The target is a DUF559 domain-containing protein from Clostridium botulinum.

Target sequence: IYREIDFKNKFLKRIDIILNNILENGWNIDNLKLKNIIQNKFHLPEHQYSVCNNKYQIDFFFSKLKIICEFDEFRHKYQEKEDKKRMKDIIEYLSYKGGDCYYNNDKVLCEAYSDISIDIDNSDYTIIRIRDNDKDGVEKLIGVVLGKIFSLC

Starting nanobody, numbered sequentially along its chain: QVQLQESGGGLVQAGGSLRLSCAASGRTSGIIIMGWFRQAPGKEREFVAAVVLNPGFTYYADSVKGRFTISRDNAKNTVFLQMNSLKPEDTAVYYCAGISLSSGGSDGSVSTYWGKGTQVTVSS

Modelled complex:
Amino acid sequence: IYREIDFKNKFLKRIDIILNNILENGWNIDNLKLKNIIQNKFHLPEHQYSVCNNKYQIDFFFSKLKIICEFDEFRHKYQEKEDKKRMKDIIEYLSYKGGDCYYNNDKVLCEAYSDISIDIDNSDYTIIRIRDNDKDGVEKLIGVVLGKIFSLC
Amino acid sequence: QVQLQESGGGLVQAGGSLRLSCAASGRTSGIIIMGWFRQAPGKEREFVAAVVLNPGFTYYADSVKGRFTISRDNAKNTVFLQMNSLKPEDTAVYYCAGISLSSGGSDGSVSTYWGKGTQVTVSS
């Protein structure tokens, strides 16, 4: 968790500087859309974002850019199957009418999604996993965020 | 610091093709975007194309979409601009540009680098 907070702080320190440099040097023709993204903070993540009635926490969630970033401090081969089910549950929750699992009995609503086949690879969400020993991890997340921003501008 | 060197400019007939190269040297490990701008006489410099190096997203100005392709050489910190179906309106000095983060990735320093430019002339 210490390394996860350090990762977040490094990302936050850099992303605004990079986006302002892009604005100043005309790297994207539609500067109005980029300014709107910055003003509405779409380029900033929510940390430890709760989904599925608090069953899961997303490490870094960019709701408007549809980016799910997982910071893997304890990834093991045993956990890989659980991670795949977890991610499928998260994508199903986020895709169904804004994820209204909180309204009724949580278990009933989440089980109603079990019959829905969602292709995670074809979802609108970009999933990136960053290992805690990846020296380029911050740069990789920045690149994914920039790619999404450029696609919207 | 980063140095950018363009090559491949020249004279070509309308409808022809040309391939520009931009080699990055120096402290290249922090480069996050590379791209191309162009400037015709009496006009402001304008964006042409860019690639976000990781994961490799590419972007184009509307005026060149479908005709120009930006690509990269993973092994050599080089980007290319393949320019097809060239028009006299594409005549300009083409500049390579890059955005780099500081070494080590810890402080938040961001720099923009520009090449010296290469002339592209498209004759009718």
């Amino acid at each position: 968790i210490y390394r996860e907070i350090d990762f977040k702080n490094k990302f936050l320190k850099r992303i605004d500087i990079i986006l302002n440099n892009i604005l100043e040097n005309g790297w994207n023709i539609d500067n109005l859309k980029l300014k709107n993204i910055i003003q509405n903070k779409f380029h900033l993540p929510e940390h430890q974002y709760s989904v599925c009635n608090n069953k899961y926490q997303i490490d870094f969630f960019f709701s408007k850019l549809k980016i799910i970033c997982e910071f893997d401090e304890f990834r093991h081969k045993y956990q890989e199957k659980e991670d795949k089910k977890r991610m499928k549950d998260i994508i199903e929750y986020l895709s169904y009418k804004g994820g209204d699992c909180y309204y009724n009995n949580d278990k009933v609503l989440c089980e109603a999604y079990s019959d829905i086949s969602i292709d995670i690879d074809n979802s609108d969400y970009t999933i990136i996993r960053i290992r805690d020993n990846d020296k380029d991890g911050v740069e990789k997340l920045i690149g994914v965020v920039l790619g999404k921003i450029f696609s919207l501008c | 610091q980063v140095q950018l060197q363009e090559s491949g400019g020249g004279l070509v007939q309308a409808g022809g093709s040309l391939r520009l190269s931009c080699a990055a040297s120096g402290r290249t490990s922090g480069i996050i975007i590379m791209g191309w701008f162009r400037q015709a006489p009496g006009k402001e410099r304008e964006f042409v194309a860019a690639v976000v190096l990781n994961p490799g997203f590419t972007y184009y100005a509307d005026s060149v979409k479908g005709r120009f392709t930006i690509s990269r050489d993973n092994a050599k910190n080089t980007v290319f601009l393949q320019m097809n179906s060239l028009k006299p309106e594409d005549t300009a000095v083409y500049y390579c540009a890059g955005i780099s983060l500081s070494s080590g990735g810890s402080d938040g320093s961001v720099s923009t680098y520009w090449g010296k430019g290469t002339q592209v002339t498209v004759s009718s």

All structures here are predicted, and every outcome is computed from them rather than measured.

## Trial 1

How does N54D/Y59N, in the binder's CDR2, compare with the starting design?

Prediction: The two perform about equally in silico, so the starting design stays. Binder N54 rests against target K140, whereas D54 only grazes that area. N59 keeps the tyrosine's contact with target F150 and adds a hydrogen bond to the backbone of target N28. Gains and losses may cancel.

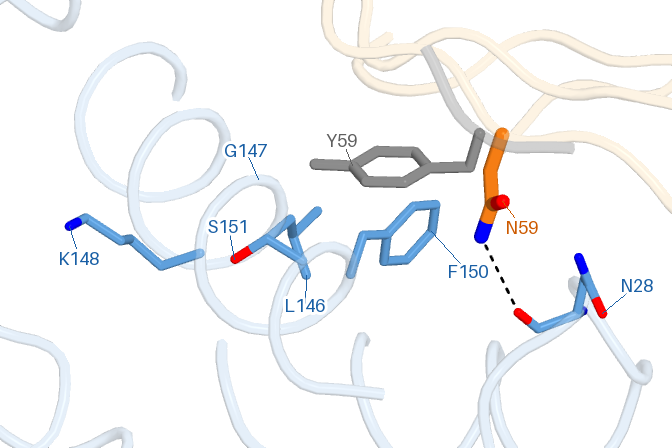
Y59N near target N28 and F150, with the old side chain gray, the new one orange and target residues blue. The close-ups each come from a single predicted structure, whose polar contacts are dashed; the discussion ignores those that don't recur across predictions.

## Trial 2

What follows from F57N/I99V, which shrinks side chains in CDR2 and CDR3?

Prediction: The variant roughly matches the starting design in silico and is not kept. Binder F57 lies against target G147, which N57 hardly reaches. V99, one carbon smaller than isoleucine, still meets target W27, and preserving that hydrophobic contact may be why the pair is tolerated.

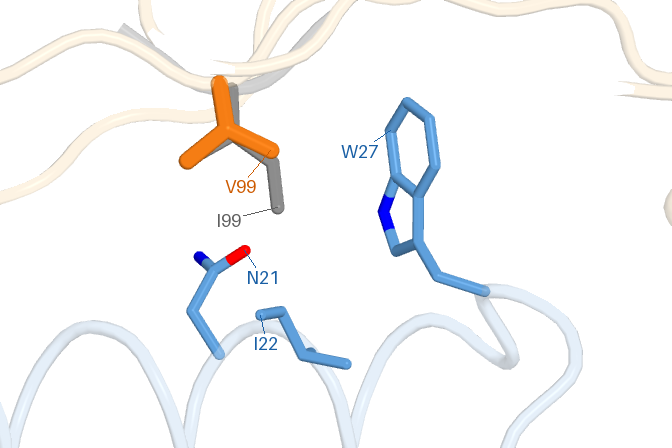
I99V beside target N21, I22 and W27.

## Trial 3

How does the binder fare with V52Y/G104D, in CDR2 and CDR3?

Prediction: It underperforms the starting design in silico, and both mutations are dropped. Binder V52 fits against target G143, L146 and F150, but Y52 retains only F150. D104 brushes target R14, where glycine had no stable contact. Tyrosine may be too bulky for this patch of helix, though its effect is not isolated.

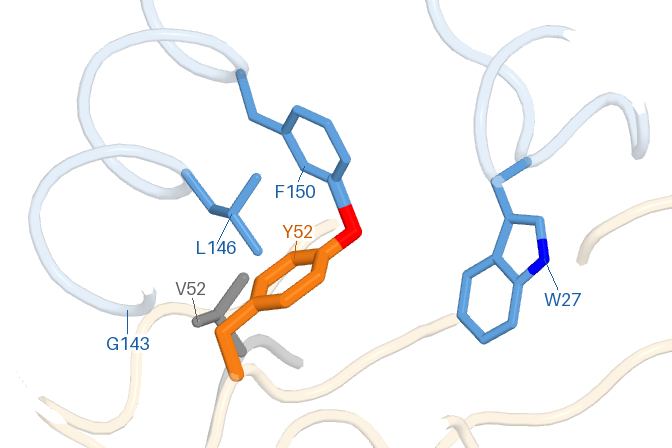
V52Y with target W27, G143, L146 and F150.

## Trial 4

What does N54L/T112G do by removing polar side chains from CDR2 and CDR3?

Prediction: In silico, the pair underperforms the starting design, which is retained. Binder L54 keeps target K140 and adds D136. Binder T112's hydrogen bond to target N21 disappears, leaving G112 barely in reach of target W27. The nanobody shifts, separating its I32, I33 and F37 from target I18, W27 and G26, respectively. The lost bond or glycine's flexibility could contribute.

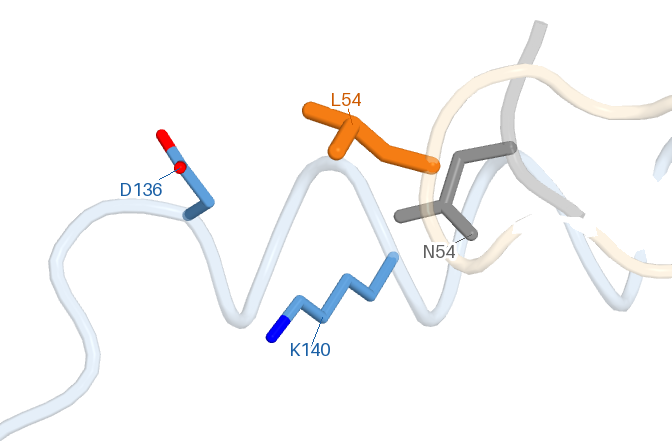
N54L next to target D136 and K140.

## Trial 5

What happens when I33D/Y59Q puts an acid in CDR1 and an amide in CDR2?

Prediction: The starting design outperforms this variant in silico and stays. Binder I33 contacts target W27, L146 and F150, while D33 meets G143 instead. Binder residue 59 leaves target F150 for G147 and K148 as the pose changes. A charge among hydrophobic side chains is probably costly, although either mutation may matter.

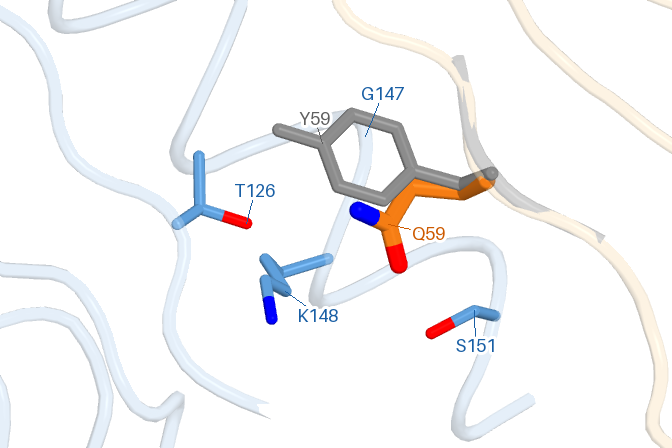
Y59Q near target G147 and K148, with the old binder laid onto the new pose.

## Trial 6

How do the CDR1 mutations I32A/G35K affect the design?

Prediction: The variant underperforms the starting design by a wide margin in silico and is discarded. Beforehand, binder I32 leans on target I18, and binder G35 just reaches target W27. Afterward, the nanobody cannot be placed reliably, so its contacts are unknown. Plausibly, alanine gives up hydrophobic packing while lysine forces a long, charged chain into a tight space.

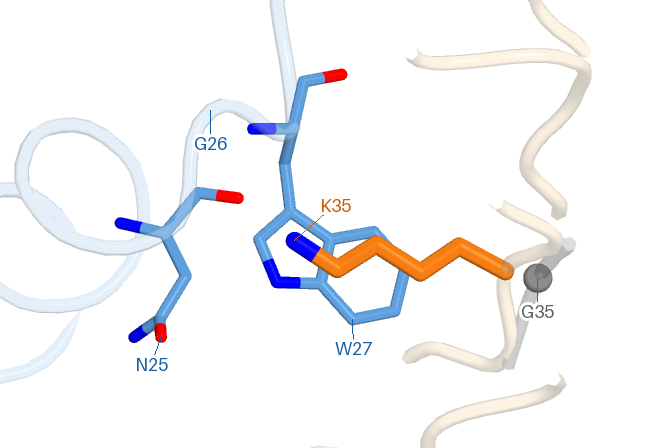
G35K near target N25, G26 and W27, with the variant laid onto the earlier design's pose.

## Trial 7

Where does N54Y/F57H, in CDR2, leave the design?

Prediction: It outperforms the starting design in silico and becomes the best design so far. Binder Y54 contacts target K140, as asparagine did, while H57 has only a faint version of phenylalanine's contact with target G147. A ring may cover the lysine's hydrocarbon stem better, but the contacts do not clearly explain the gain, and neither mutation is tested alone.

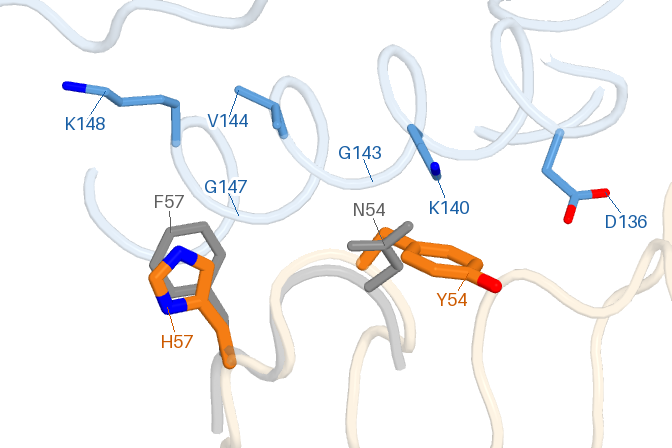
N54Y/F57H with target K140, V144 and G147.

## Trial 8

With Y54 and H57 carried forward, what is the effect of G35N/S106T?

Prediction: This pair underperforms the best design so far in silico and is left behind. In CDR1, N35 presses on target W27, which glycine only skimmed, and binder framework residue F47 loses that same tryptophan. Neither S106 nor T106 in CDR3 makes a lasting target contact. A side chain at binder position 35 may therefore disturb the fit around W27.

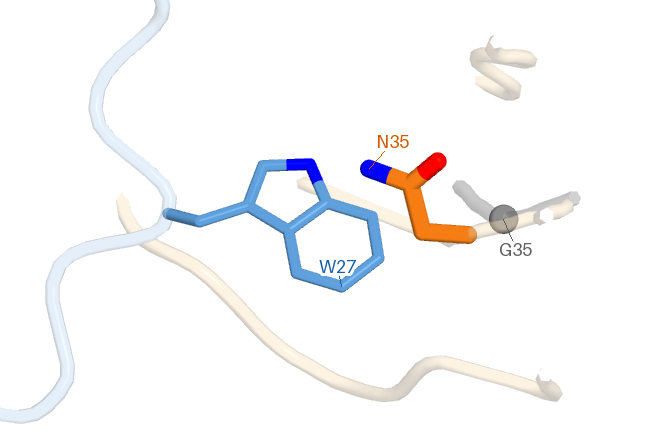
G35N beside target W27.

## Trial 9

How does Y54D/G98W, spanning CDR2 and CDR3, compare?

Prediction: The best design so far outperforms it in silico and remains in place. Binder D54 still meets target K140 and forms a backbone-to-backbone hydrogen bond with target V144. Binder W98, despite its size, touches target W27 as lightly as glycine did. These contacts leave the decline unexplained, though losing the ring at 54 or crowding at 98 could be responsible.

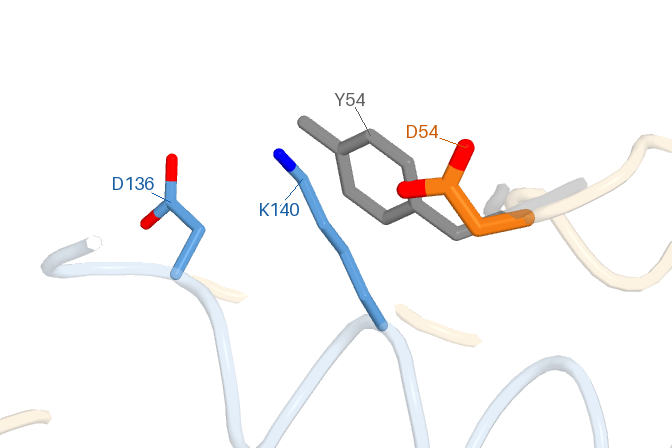
Y54D with target D136 and K140.

## Trial 10

What comes of Y54K/D107S, which adds a positive charge to CDR2 and removes a negative one from CDR3?

Prediction: In silico, it greatly underperforms the best design so far, and neither mutation is kept. Binder K54 retains target K140 and forms a salt bridge with target D136, while S107 loses aspartate's slight contact with target K13. The pose moves, pulling binder I32, I33 and F37 off target I18, W27 and G26. The salt bridge apparently cannot make up for that lost packing.

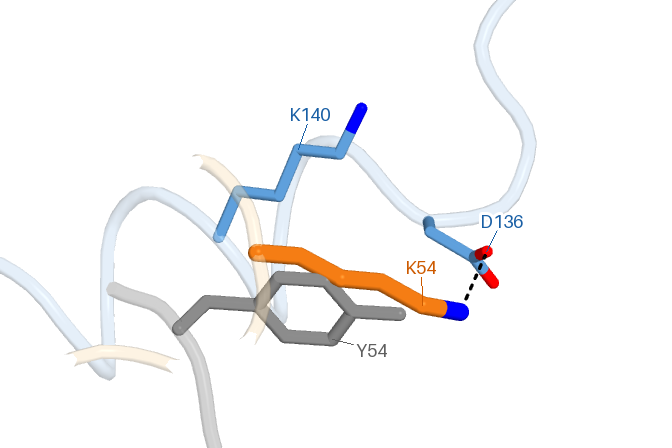
Y54K alongside target D136 and K140.

## Trial 11

How does the design respond to M34Q/Y54P, in CDR1 and CDR2?

Prediction: The result underperforms the best design so far in silico and is set aside. Binder residue 34 stays at the fringe of target W27, and P54 still meets target K140. Nearby, binder I32 loses target E139, and binder I33 trades target F150 for I22 and L146. Proline's rigid backbone or the loss of a usually buried methionine may reshape the loops.

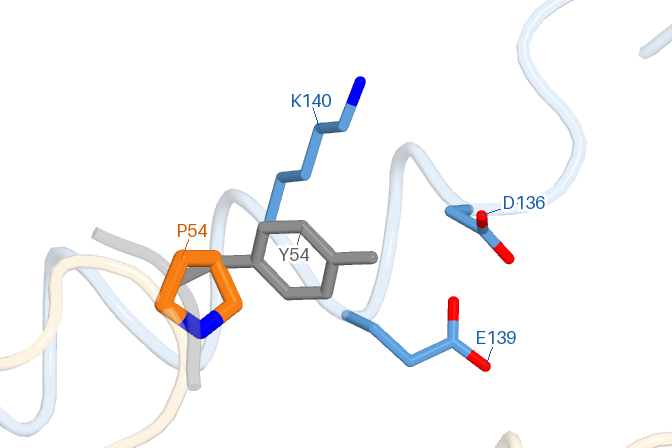
Y54P near target D136, E139 and K140.

## Trial 12

What happens when I33W/S102Y brings aromatic rings into CDR1 and CDR3?

Prediction: The variant underperforms in silico, leaving the best design so far unchanged. Binder I33 spans target W27 and F150, whereas W33 contacts L146 and F150. Binder residue 102 has no steady partner either way. The nanobody repositions and its F47 also loses target W27, suggesting that tryptophan is too large for the space isoleucine fills.

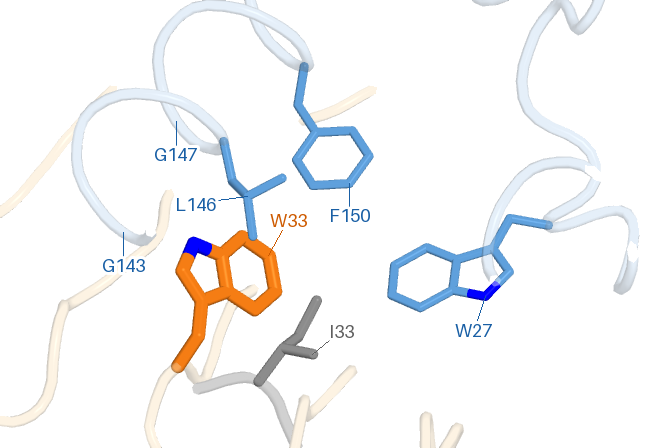
I33W among target W27, L146 and F150.

## Trial 13

How do the hydrophobic swaps I32F/L101I, in CDR1 and CDR3, turn out?

Prediction: Together they underperform the best design so far in silico and are dropped. Binder F32 keeps target I18 but exchanges E139 for L146. Binder L101 reaches target R14, I18, E139 and I142, while I101 holds only R14 and I18. Shape seems to matter, as isoleucine branches closer to the backbone and may not span both helices.

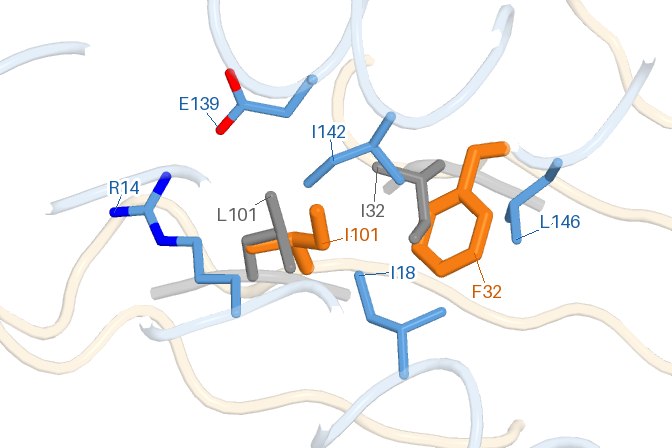
I32F/L101I with target R14, I18, E139, I142 and L146.

## Trial 14

What is the outcome of Y54E/T112H, in CDR2 and CDR3?

Prediction: Against the best design so far, it underperforms in silico and is not adopted. Binder E54 stays against target K140. H112 replaces threonine's hydrogen bond to target N21 with one to W27, and lies against N21, N25 and W27. The added contacts do not account for the result, but burying polar groups or losing the tyrosine ring might.

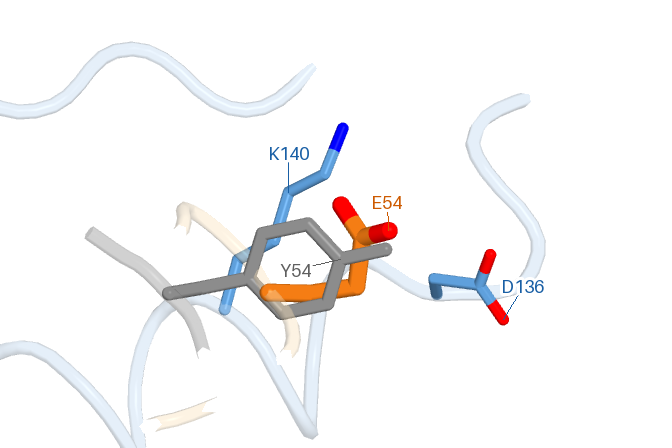
Y54E beside target D136 and K140.

## Trial 15

What does G104Y/D107G do within CDR3?

Prediction: It comes out about level in silico, so the best design so far stands. Binder residue 104 makes no persistent target contact as glycine or tyrosine, and residue 107 only grazes target K13 in either form. This stretch of loop probably contributes little to the interface.

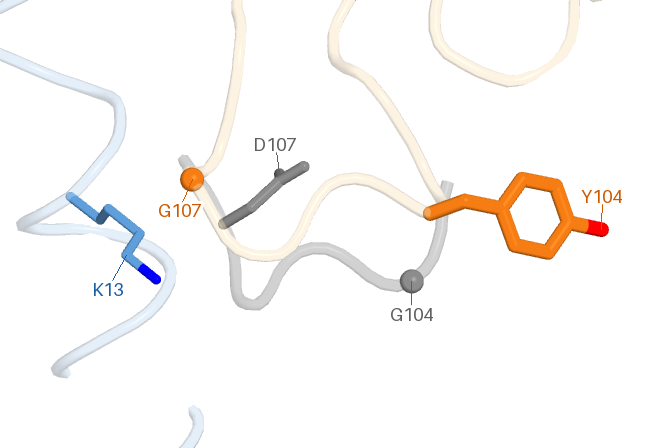
G104Y/D107G with target K13.

## Trial 16

How does Y54F/T112S fare, removing a hydroxyl from CDR2 and a methyl from CDR3?

Prediction: It outperforms the best design so far in silico, and both mutations are carried forward. Binder F54 keeps target K140 and gains I116. S112 only skirts target N21 and N25, without threonine's hydrogen bond, while binder I99 gains contact with N21. The more hydrophobic ring may suit its neighbors, but the credit cannot be divided between the mutations.

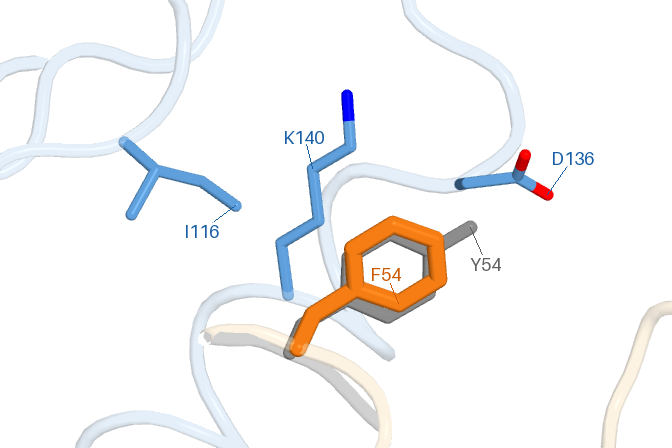
Y54F near target I116, D136 and K140.

## Trial 17

What results from L53W/H57F, both in CDR2?

Prediction: In silico, this variant outperforms the best design so far and replaces it. Binder H57 has no stable target contact at this stage, and the restored F57 settles against target G147. Binder V52 gains target L146, although binder P55 loses target V144. Neither L53 nor W53 steadily touches the target. The gain may reflect phenylalanine lying flat over glycine, an indirect effect of tryptophan, or both.

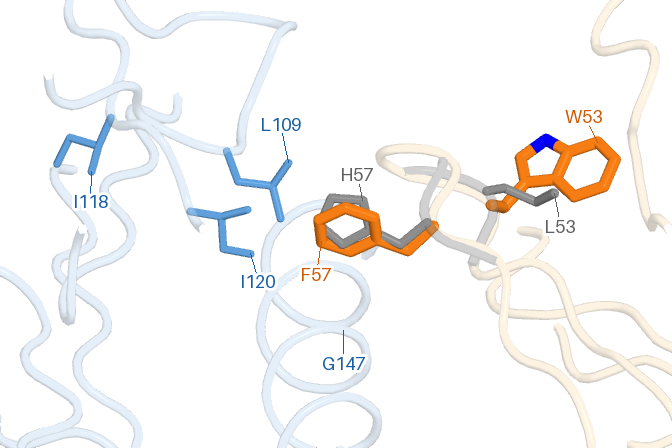
L53W/H57F with target L109, I118, I120 and G147.

## What the predictions favor

The overall best design carries L53W/N54F/T112S, with position 57 back to its original phenylalanine. It far outperforms the starting design in silico, and its interface is predicted with confidence.

Final sequence: QVQLQESGGGLVQAGGSLRLSCAASGRTSGIIIMGWFRQAPGKEREFVAAVVWFPGFTYYADSVKGRFTISRDNAKNTVFLQMNSLKPEDTAVYYCAGISLSSGGSDGSVSSYWGKGTQVTVSS

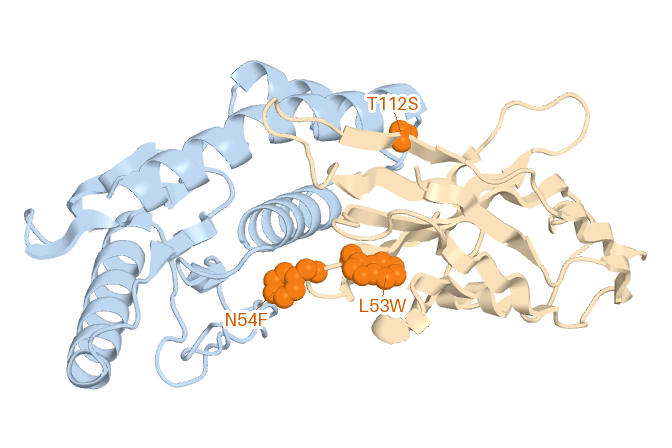
The whole final complex, with the target pale blue, the binder pale orange and side chains that differ from the start as orange spheres.

The predictions favor a closely fitted hydrophobic surface around target W27, formed by binder I33, F37, F47, A50, A97 and I99. Binder V52, F57 and Y59 cover the target helix from G143 to F150, while binder I32, L101 and V110 together cover target R14, I17, I18, E139 and I142. Aliphatic side chains appear to suit binder positions 32, 33, 52 and 101, with glycine at 35 leaving room for the target's tryptophan.

At binder position 54, the favored designs place an aromatic ring against target K140, and phenylalanine at 57 appears to suit target G147. A small hydroxyl side chain seems to fit binder position 112, where serine hydrogen-bonds to target N21 in the final model.

Because the mutations come in pairs, these preferences are inferences. The predictions disfavor variants with charge or bulk at binder position 33, larger residues at 35, or rings at 32 and 52. They favor preserving the packing around target W27 and I18 over gaining a polar contact at its expense.